User: The target is a Myxococcota protein annotated as containing a co-chaperone DjlA N-terminal domain, and the binder is a nanobody.

Target, possibly one domain of the protein: MDGSLRLLIGACIYVAFADRELDREERRVLVELIDKRVALPPGTVDRFIVEVLTEMALEEPLEWLREAAQDANLEATRDALVCAVEEARSHGVHQIERERVREVADALGFDAGDADALLGARG

Starting nanobody: QVQLVESGGRLVQTGGSLRLSCAASGDTSSIDLFGWFRQAPGKEREFVAAILSSGGSTYYADSVAGRFTISRDNAKNTVALQMNSLKPEDTAIYYCAAVSIYYIARMQGYWGQGTQVTVSS

Co-folded model of the target and the binder:
């Protein structure tokens, strides 16, 4: 799994489970979101999600994100943040999703204004 | 809390087979997935396989796909890893893992103590 994709998946996971449990439908939506961004063999995105989720749970999730971002360039971090915003929008953006997206933005080296602009661009 | 105890690791020849077992105890009703990781000497721990509690979907690292099978017996609270066509590069300490996900701020992960698998040529 490429480091940019790993970061993108982790950012989206962090938002996807803001206040929801892992279930089949949440996983399916996350897979579809990621599949739009990468062309990988069937089932590969599912595997990567499970791998990253397990790693985040065995470490501190936000610290995991910061470590994953250390070697990423601006394009990779921006793509990860955009994916996290799209994940937040897939279920409606409530206060908890906004906060998690801001936390992702901070971990990736952006400020809260960048996160808020992306979240508010499409109301 | 969840406790995990691995068993079944031993010395086997290249091309051989081995079955690892992981016994889970404690509050296992909240576990959303079980997994196996491995760590070879001087290397980072790496993902091997996972099985989801809901629906039983399974996932494998590319290096083991088609050779290893993860399974779970919900009634006995055990997770198994059937390892076929073993190679020297499969030599590692194998760890069982369990993850509980209420939401991102309340994720809990548990490790076993590990079981050594050695594959000789």
């Amino acid at each position: 799994m490429d480091g940019s994709l790993r970061l993108l998946i982790g950012a989206c996971i962090y938002v996807a489970f803001a206040d929801r449990e892992l279930d089949r439908e949440e996983r399916r939506v996350l897979v579809e979101l990621i599949d739009k961004r990468v062309a990988l063999p069937p089932g590969t995105v599912d595997r990567f999600i499970v791998e990253v989720l397990t790693e985040m749970a065995l470490e501190e999730p936000l610290e995991w994100l910061r470590e994953a971002a250390q070697d990423a360039n601006l394009e990779a971090t921006r793509d990860a943040l955009v994916c996290a915003v799209e994940e937040a929008r897939s279920h409606g953006v409530h206060q908890i999703e906004r906060e998690r997206v801001r936390e992702v933005a901070d971990a990736l080296g952006f400020d809260a204004g960048d996160a808020d602009a992306l979240l508010g661009a499409r109301g | 809390q969840v406790q995990l105890v691995e068993s079944g690791g031993r010395l086997v020849q290249t091309g051989g087979s081995l079955r690892l077992s992981c016994a889970a105890s404690g509050d296992t009703s909240s576990i959303d997935l079980f997994g196996w990781f491995r760590q070879a000497p001087g290397k980072e721990r790496e993902f091997v396989a996972a099985i989801l509690s809901s629906g039983g979907s399974t996932y494998y690292a590319d290096s083991v796909a088609g050779r290893f099978t993860i399974s779970r017996d919900n009634a006995k609270n055990t997770v198994a890893l059937q390892m076929n066509s073993l190679k020297p590069e499969d030599t590692a300490i194998y760890y069982c893992a369990a993850v509980s996900i209420y939401y991102i701020a309340r994720m809990q992960g548990y490790w076993g103590q590990g079981t050594q698998v050695t594959v000789s040529s």

Where do they meet?

Expert: On a mostly helical surface of the target. The structures and the effects of every swap are computed predictions, not measurements. Numbering runs sequentially along each chain, without an antibody scheme.

The nanobody's framework residues F37, F47 and W111 cover target E51, T54 and L58, while its Y59, Y60 and D62 gather around target R47. CDR3 lies across target L53 and A57 and reaches the loop around D19. This design is our first baseline.

User: What do G55->P in CDR2 and Y102->K in CDR3 do?

Expert: They score level with the baseline. Position 55 has no stable contact either way, and lysine only grazes target R20 and E21, as tyrosine does.

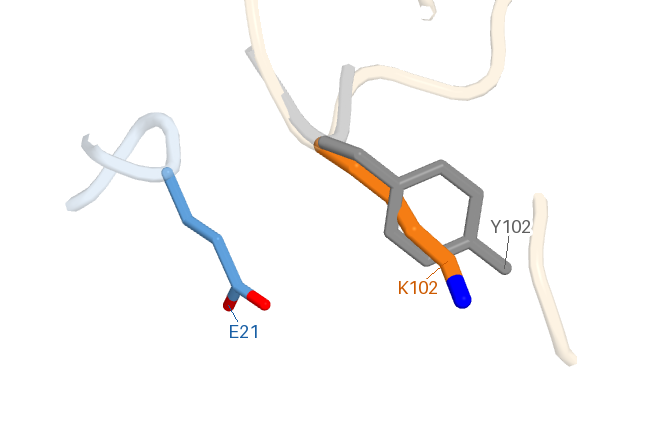
Y102->K beside target E21, with the old side chain gray, the new one orange and the target's residues blue. Dashes in these pictures mark polar contacts in a single prediction; the discussion ignores those that don't recur across predictions.

User: How about Y59->G, I104->M and G109->S?

Expert: This step scores below the baseline. Removing the tyrosine ring gives up packing against target D46, R47 and V50, and binder Y60 and D62 lose their bonds to R47. Position 104 leaves target Y14, F17 and P61 for I96 and R100, while S109 skims L58. Losing the hold on R47 is a plausible cause, though no swap is isolated.

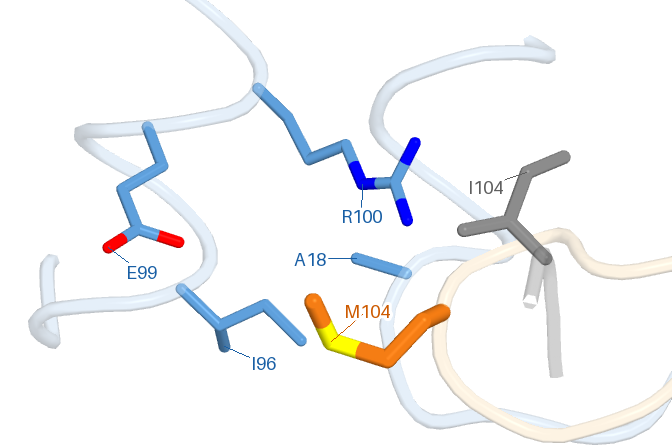
I104->M near target I96 and R100, with the old binder laid onto the new pose.

User: And I104->L with G109->W?

Expert: That pair is expected to hurt badly. The nanobody has no reliable placement, so its new contacts are unknown. G109 sits close to target A57 and L58, where tryptophan may not fit.

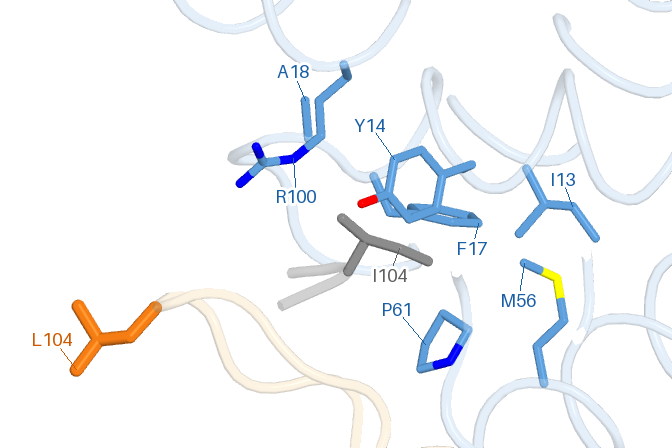
I104->L laid onto the earlier pose, among target Y14, F17 and P61.

User: What of A50->V in CDR2 and Y103->D in CDR3?

Expert: Little change is predicted. The larger valine turns a glancing contact with target V50 into packing. Aspartate rests against target D19 as tyrosine does, despite the like charges.

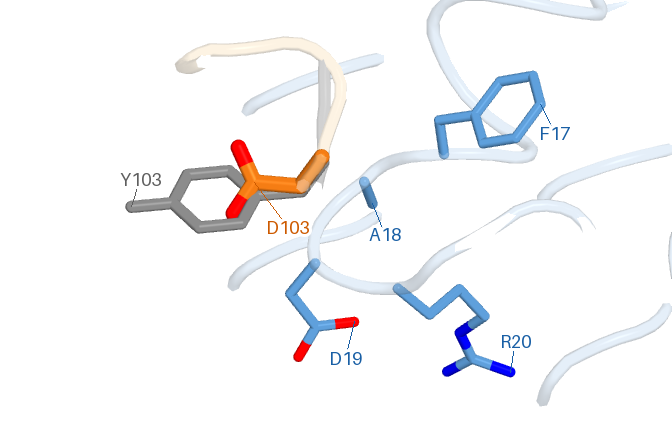
Y103->D beside target D19 and R20.

User: Suppose we take L33->F in CDR1 with Y103->H?

Expert: It scores about the same. Phenylalanine extends the contact with target T54 to V50 and L53, and histidine reaches target R20 as well as D19. Touching more residues does not necessarily improve a design.

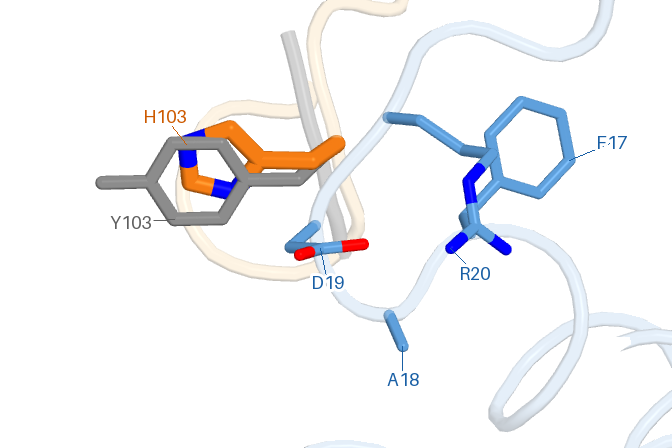
Y103->H beside target D19 and R20.

User: What happens with Y103->R, I104->G and Y110->E?

Expert: They come out roughly even with the baseline. R103 forms a salt bridge with target E21. G104 gives up isoleucine's packing, and its backbone hydrogen bond moves from target F17 to A18. Position 110 still grazes target L58, and binder Y60 loses its bond to target R47. Gains and losses may cancel.

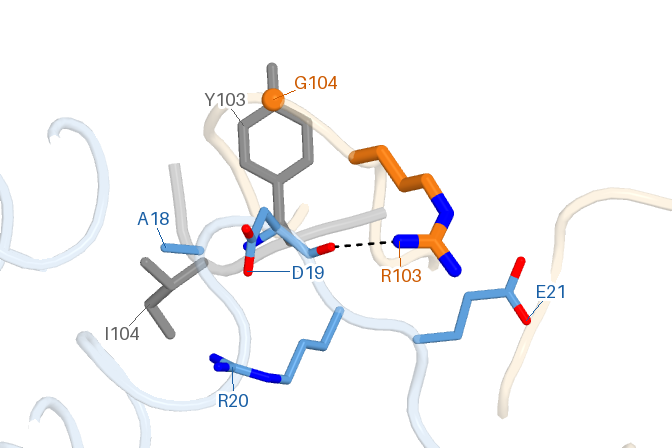
I104->G and Y103->R near target A18 and E21, with the old binder laid onto the new pose.

User: And G109->D with Y110->F, at the end of CDR3?

Expert: This scores far below the baseline. Both original residues lightly touch target L58, and the variant has no dependable pose. A charge beside that hydrophobic side chain could be costly, as could losing glycine's flexibility.

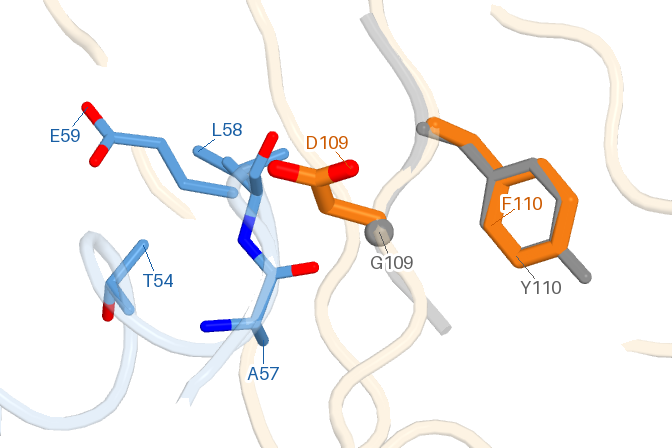
G109->D and Y110->F laid onto the earlier pose, near target A57 and L58.

User: How do A50->D, L52->W and G109->E fare?

Expert: They are expected to hurt greatly. Originally, binder A50 and L52 skim target V50, and G109 skims A57 and L58. The new placement is uncertain, but two acids and a bulky ring probably suit these nonpolar neighbours poorly.

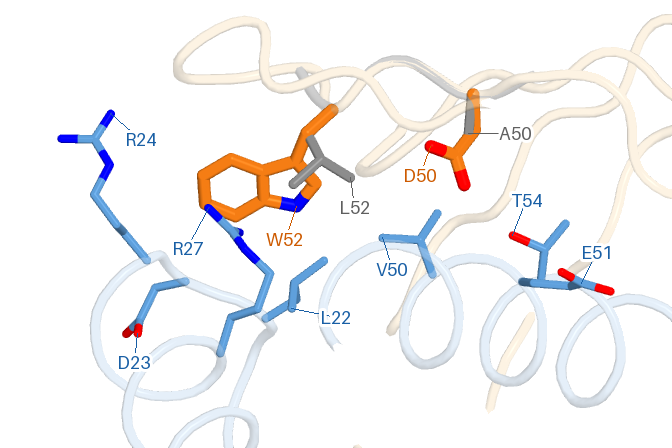
L52->W and A50->D laid onto the earlier pose, near target R27, V50 and E51.

User: What about S57->K and Y59->R in CDR2?

Expert: The pair scores far below the baseline, with no trustworthy pose. S57 has no lasting contact to lose, but Y59 lies against target D46, R47 and V50. Replacing its ring and adding positive charge near R47 may both matter.

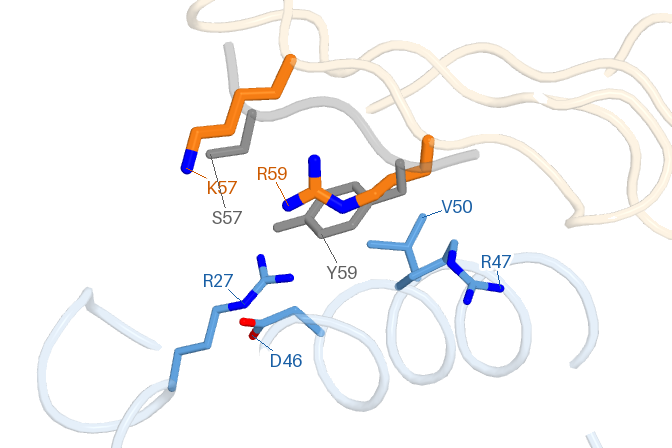
Y59->R and S57->K with target R27, D46, R47 and V50.

User: And Y59->R paired with L52->P?

Expert: This too is expected to hurt badly, and the complex is unsettled. The shared arginine is a suspect, although proline could also distort CDR2 where L52 brushes target R27 and V50.

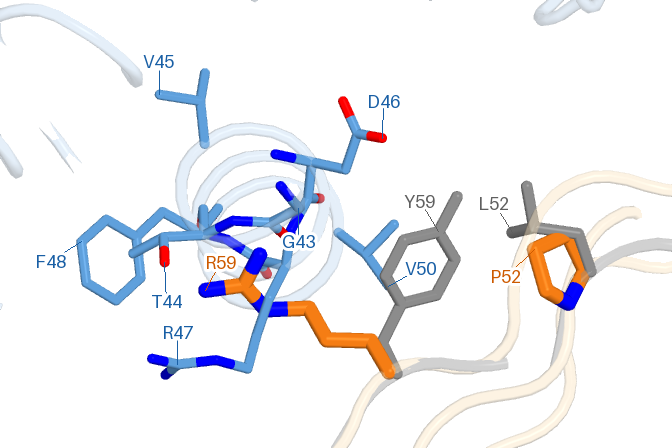
Y59->R and L52->P laid onto the earlier pose, near target D46, R47 and V50.

User: What do M107->L, G109->I and Y110->I give?

Expert: A design that scores far below the baseline and cannot be placed with confidence. M107 originally lies against target L53 and A57, with the other two near L58. Branched side chains may fit poorly here, even though they are hydrophobic.

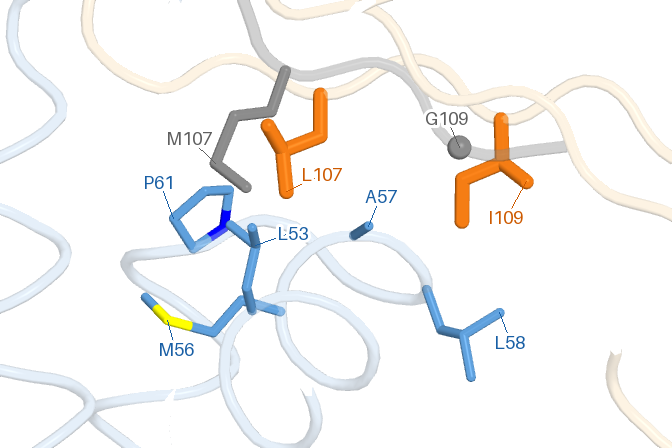
M107->L and G109->I with target L53, A57 and L58.

User: How about L33->T with A50->F?

Expert: That is expected to hurt. F50 gains packing against target V50, E51 and T54, but T33 hardly reaches T54, and binder Y60 loses its hydrogen bond to target R47. The ring may nudge the interface out of its earlier fit.

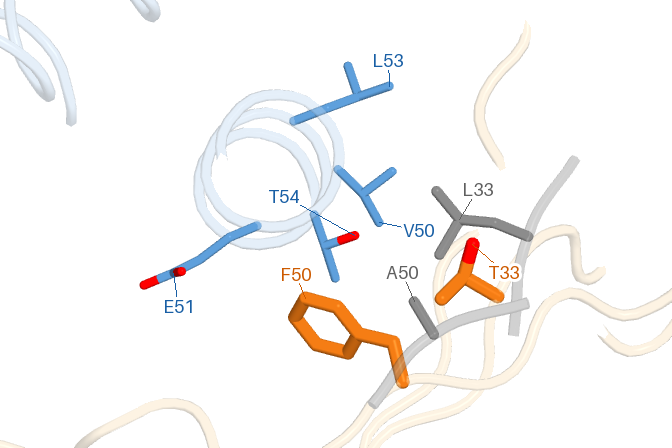
A50->F and L33->T with target V50, E51 and T54.

User: And L33->F with A50->N?

Expert: This step scores far below the baseline, leaving no reliable contacts to inspect. Since F33 is tolerated alongside H103, suspicion falls on the polar asparagine next to hydrophobic target V50.

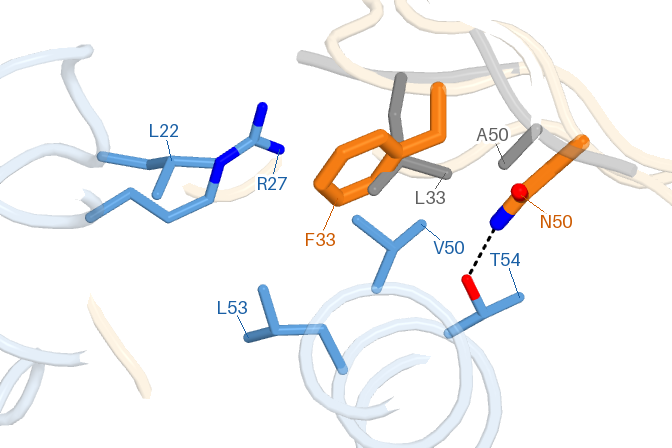
L33->F and A50->N with target V50, L53 and T54.

User: What comes of G55->D and Y103->L?

Expert: They score above the baseline. Where glycine has no stable contact, D55 forms salt bridges with target R24 and R27. L103 keeps tyrosine's packing against target D19. The charge pairing is the likelier explanation, though the swaps come together. Both carry forward into the new baseline.

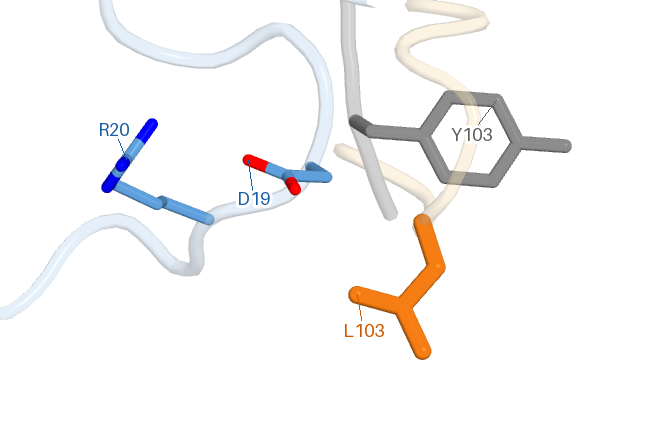
Y103->L near target D19 and R20, with the old binder laid onto the new pose.

User: From there, what about L52->I, I101->V and I104->Q?

Expert: These are expected to help, and all three join the baseline. I52 keeps leucine's current packing against target R27. V101, although smaller, adds target F17 to L22 and L53, and binder Y102 settles against target D19. Q104 has no persistent contact, giving up the backbone hydrogen bonds that I104 makes to target A18 and R100 in the preceding baseline. CDR3 may sit better overall, but no single swap can take the credit.

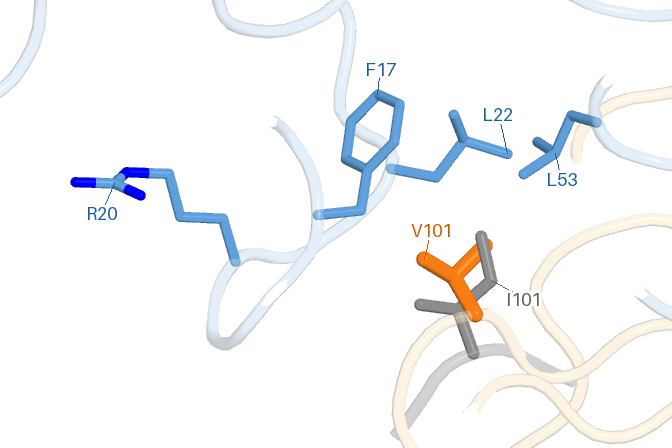
I101->V among target F17, L22 and L53.

User: What do S54->K and Q108->S do?

Expert: They make no clear difference. Position 54 loses its light touch on target L22 and R27, position 108 still skims target A57, and binder Y102 no longer packs against target D19.

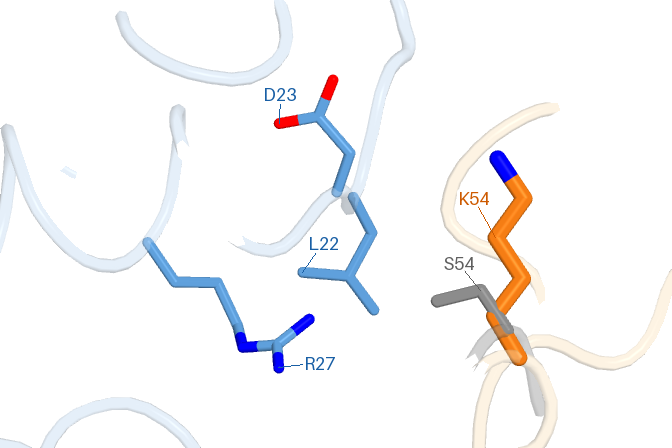
S54->K near target L22, D23 and R27.

User: And D55->Q, S57->E and G109->S?

Expert: Together they score far below the baseline. Q55 trades the salt bridges to target R24 and R27 for hydrogen bonds, while E57 now bridges to both. S109 hydrogen-bonds to the backbone of target A57, as glycine does in this baseline, and adds packing against A57 and L58. These contacts do not explain so large a drop.

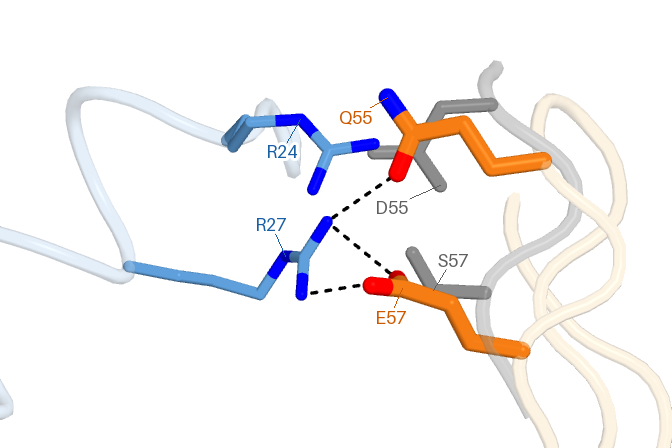
D55->Q and S57->E with target R24 and R27.

User: How about S54->K with R106->K?

Expert: The result is about level with the baseline. K54 now makes a salt bridge with target E21, while K106 loses arginine's faint contact with target R100.

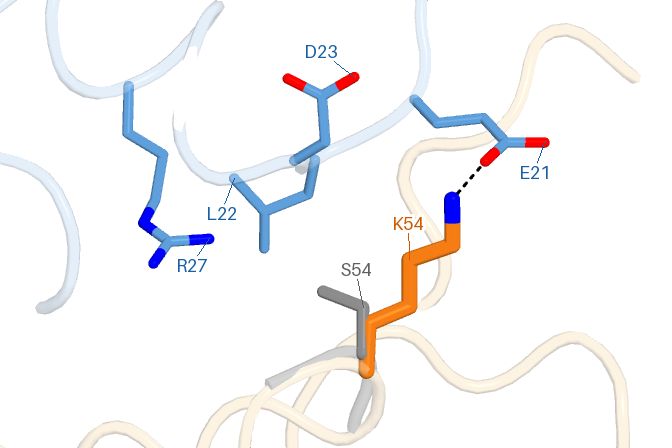
S54->K near target E21, L22 and R27.

User: Which design comes out best?

Expert: The one carrying G55->D, Y103->L, L52->I, I101->V and I104->Q. It scores above the start, and its interface is predicted with moderate confidence.

Final nanobody: QVQLVESGGRLVQTGGSLRLSCAASGDTSSIDLFGWFRQAPGKEREFVAAIISSDGSTYYADSVAGRFTISRDNAKNTVALQMNSLKPEDTAIYYCAAVSVYLQARMQGYWGQGTQVTVSS

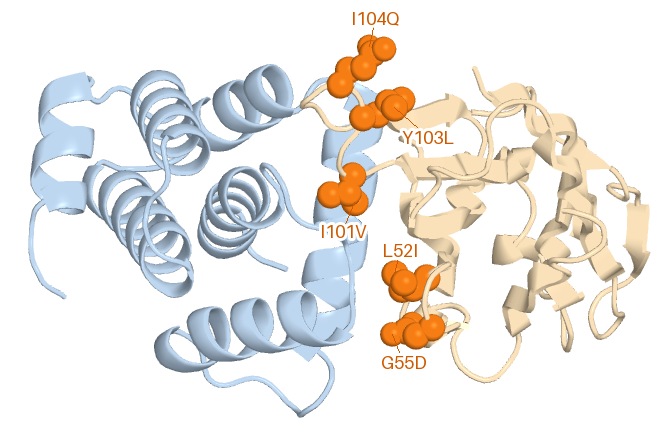
The whole final complex, with the target pale blue, the binder pale orange and side chains that differ from the start as orange spheres.

User: So what does this target want from a binder?

Expert: The predictions favor a hydrophobic centre with acidic partners for the target's arginines. Binder F37, V99, M107 and W111 cover the target helix from L53 to L58, and a compact aliphatic residue at 101 meets target F17, L22 and L53. Aspartate at binder 55 pairs with target R24 and R27, beside an aliphatic residue at 52. Aromatic Y59, the Y60 backbone and acidic D62 hold target R47.

Binder position 103 accepts varied chemistry, 104 need not be hydrophobic, and salt bridges to target E21 bring no evident gain. The predictions favor keeping binder 50 small and nonpolar, and avoiding replacements of Y59 or G109. Every step that changes either of those two scores below its baseline, though always alongside other swaps.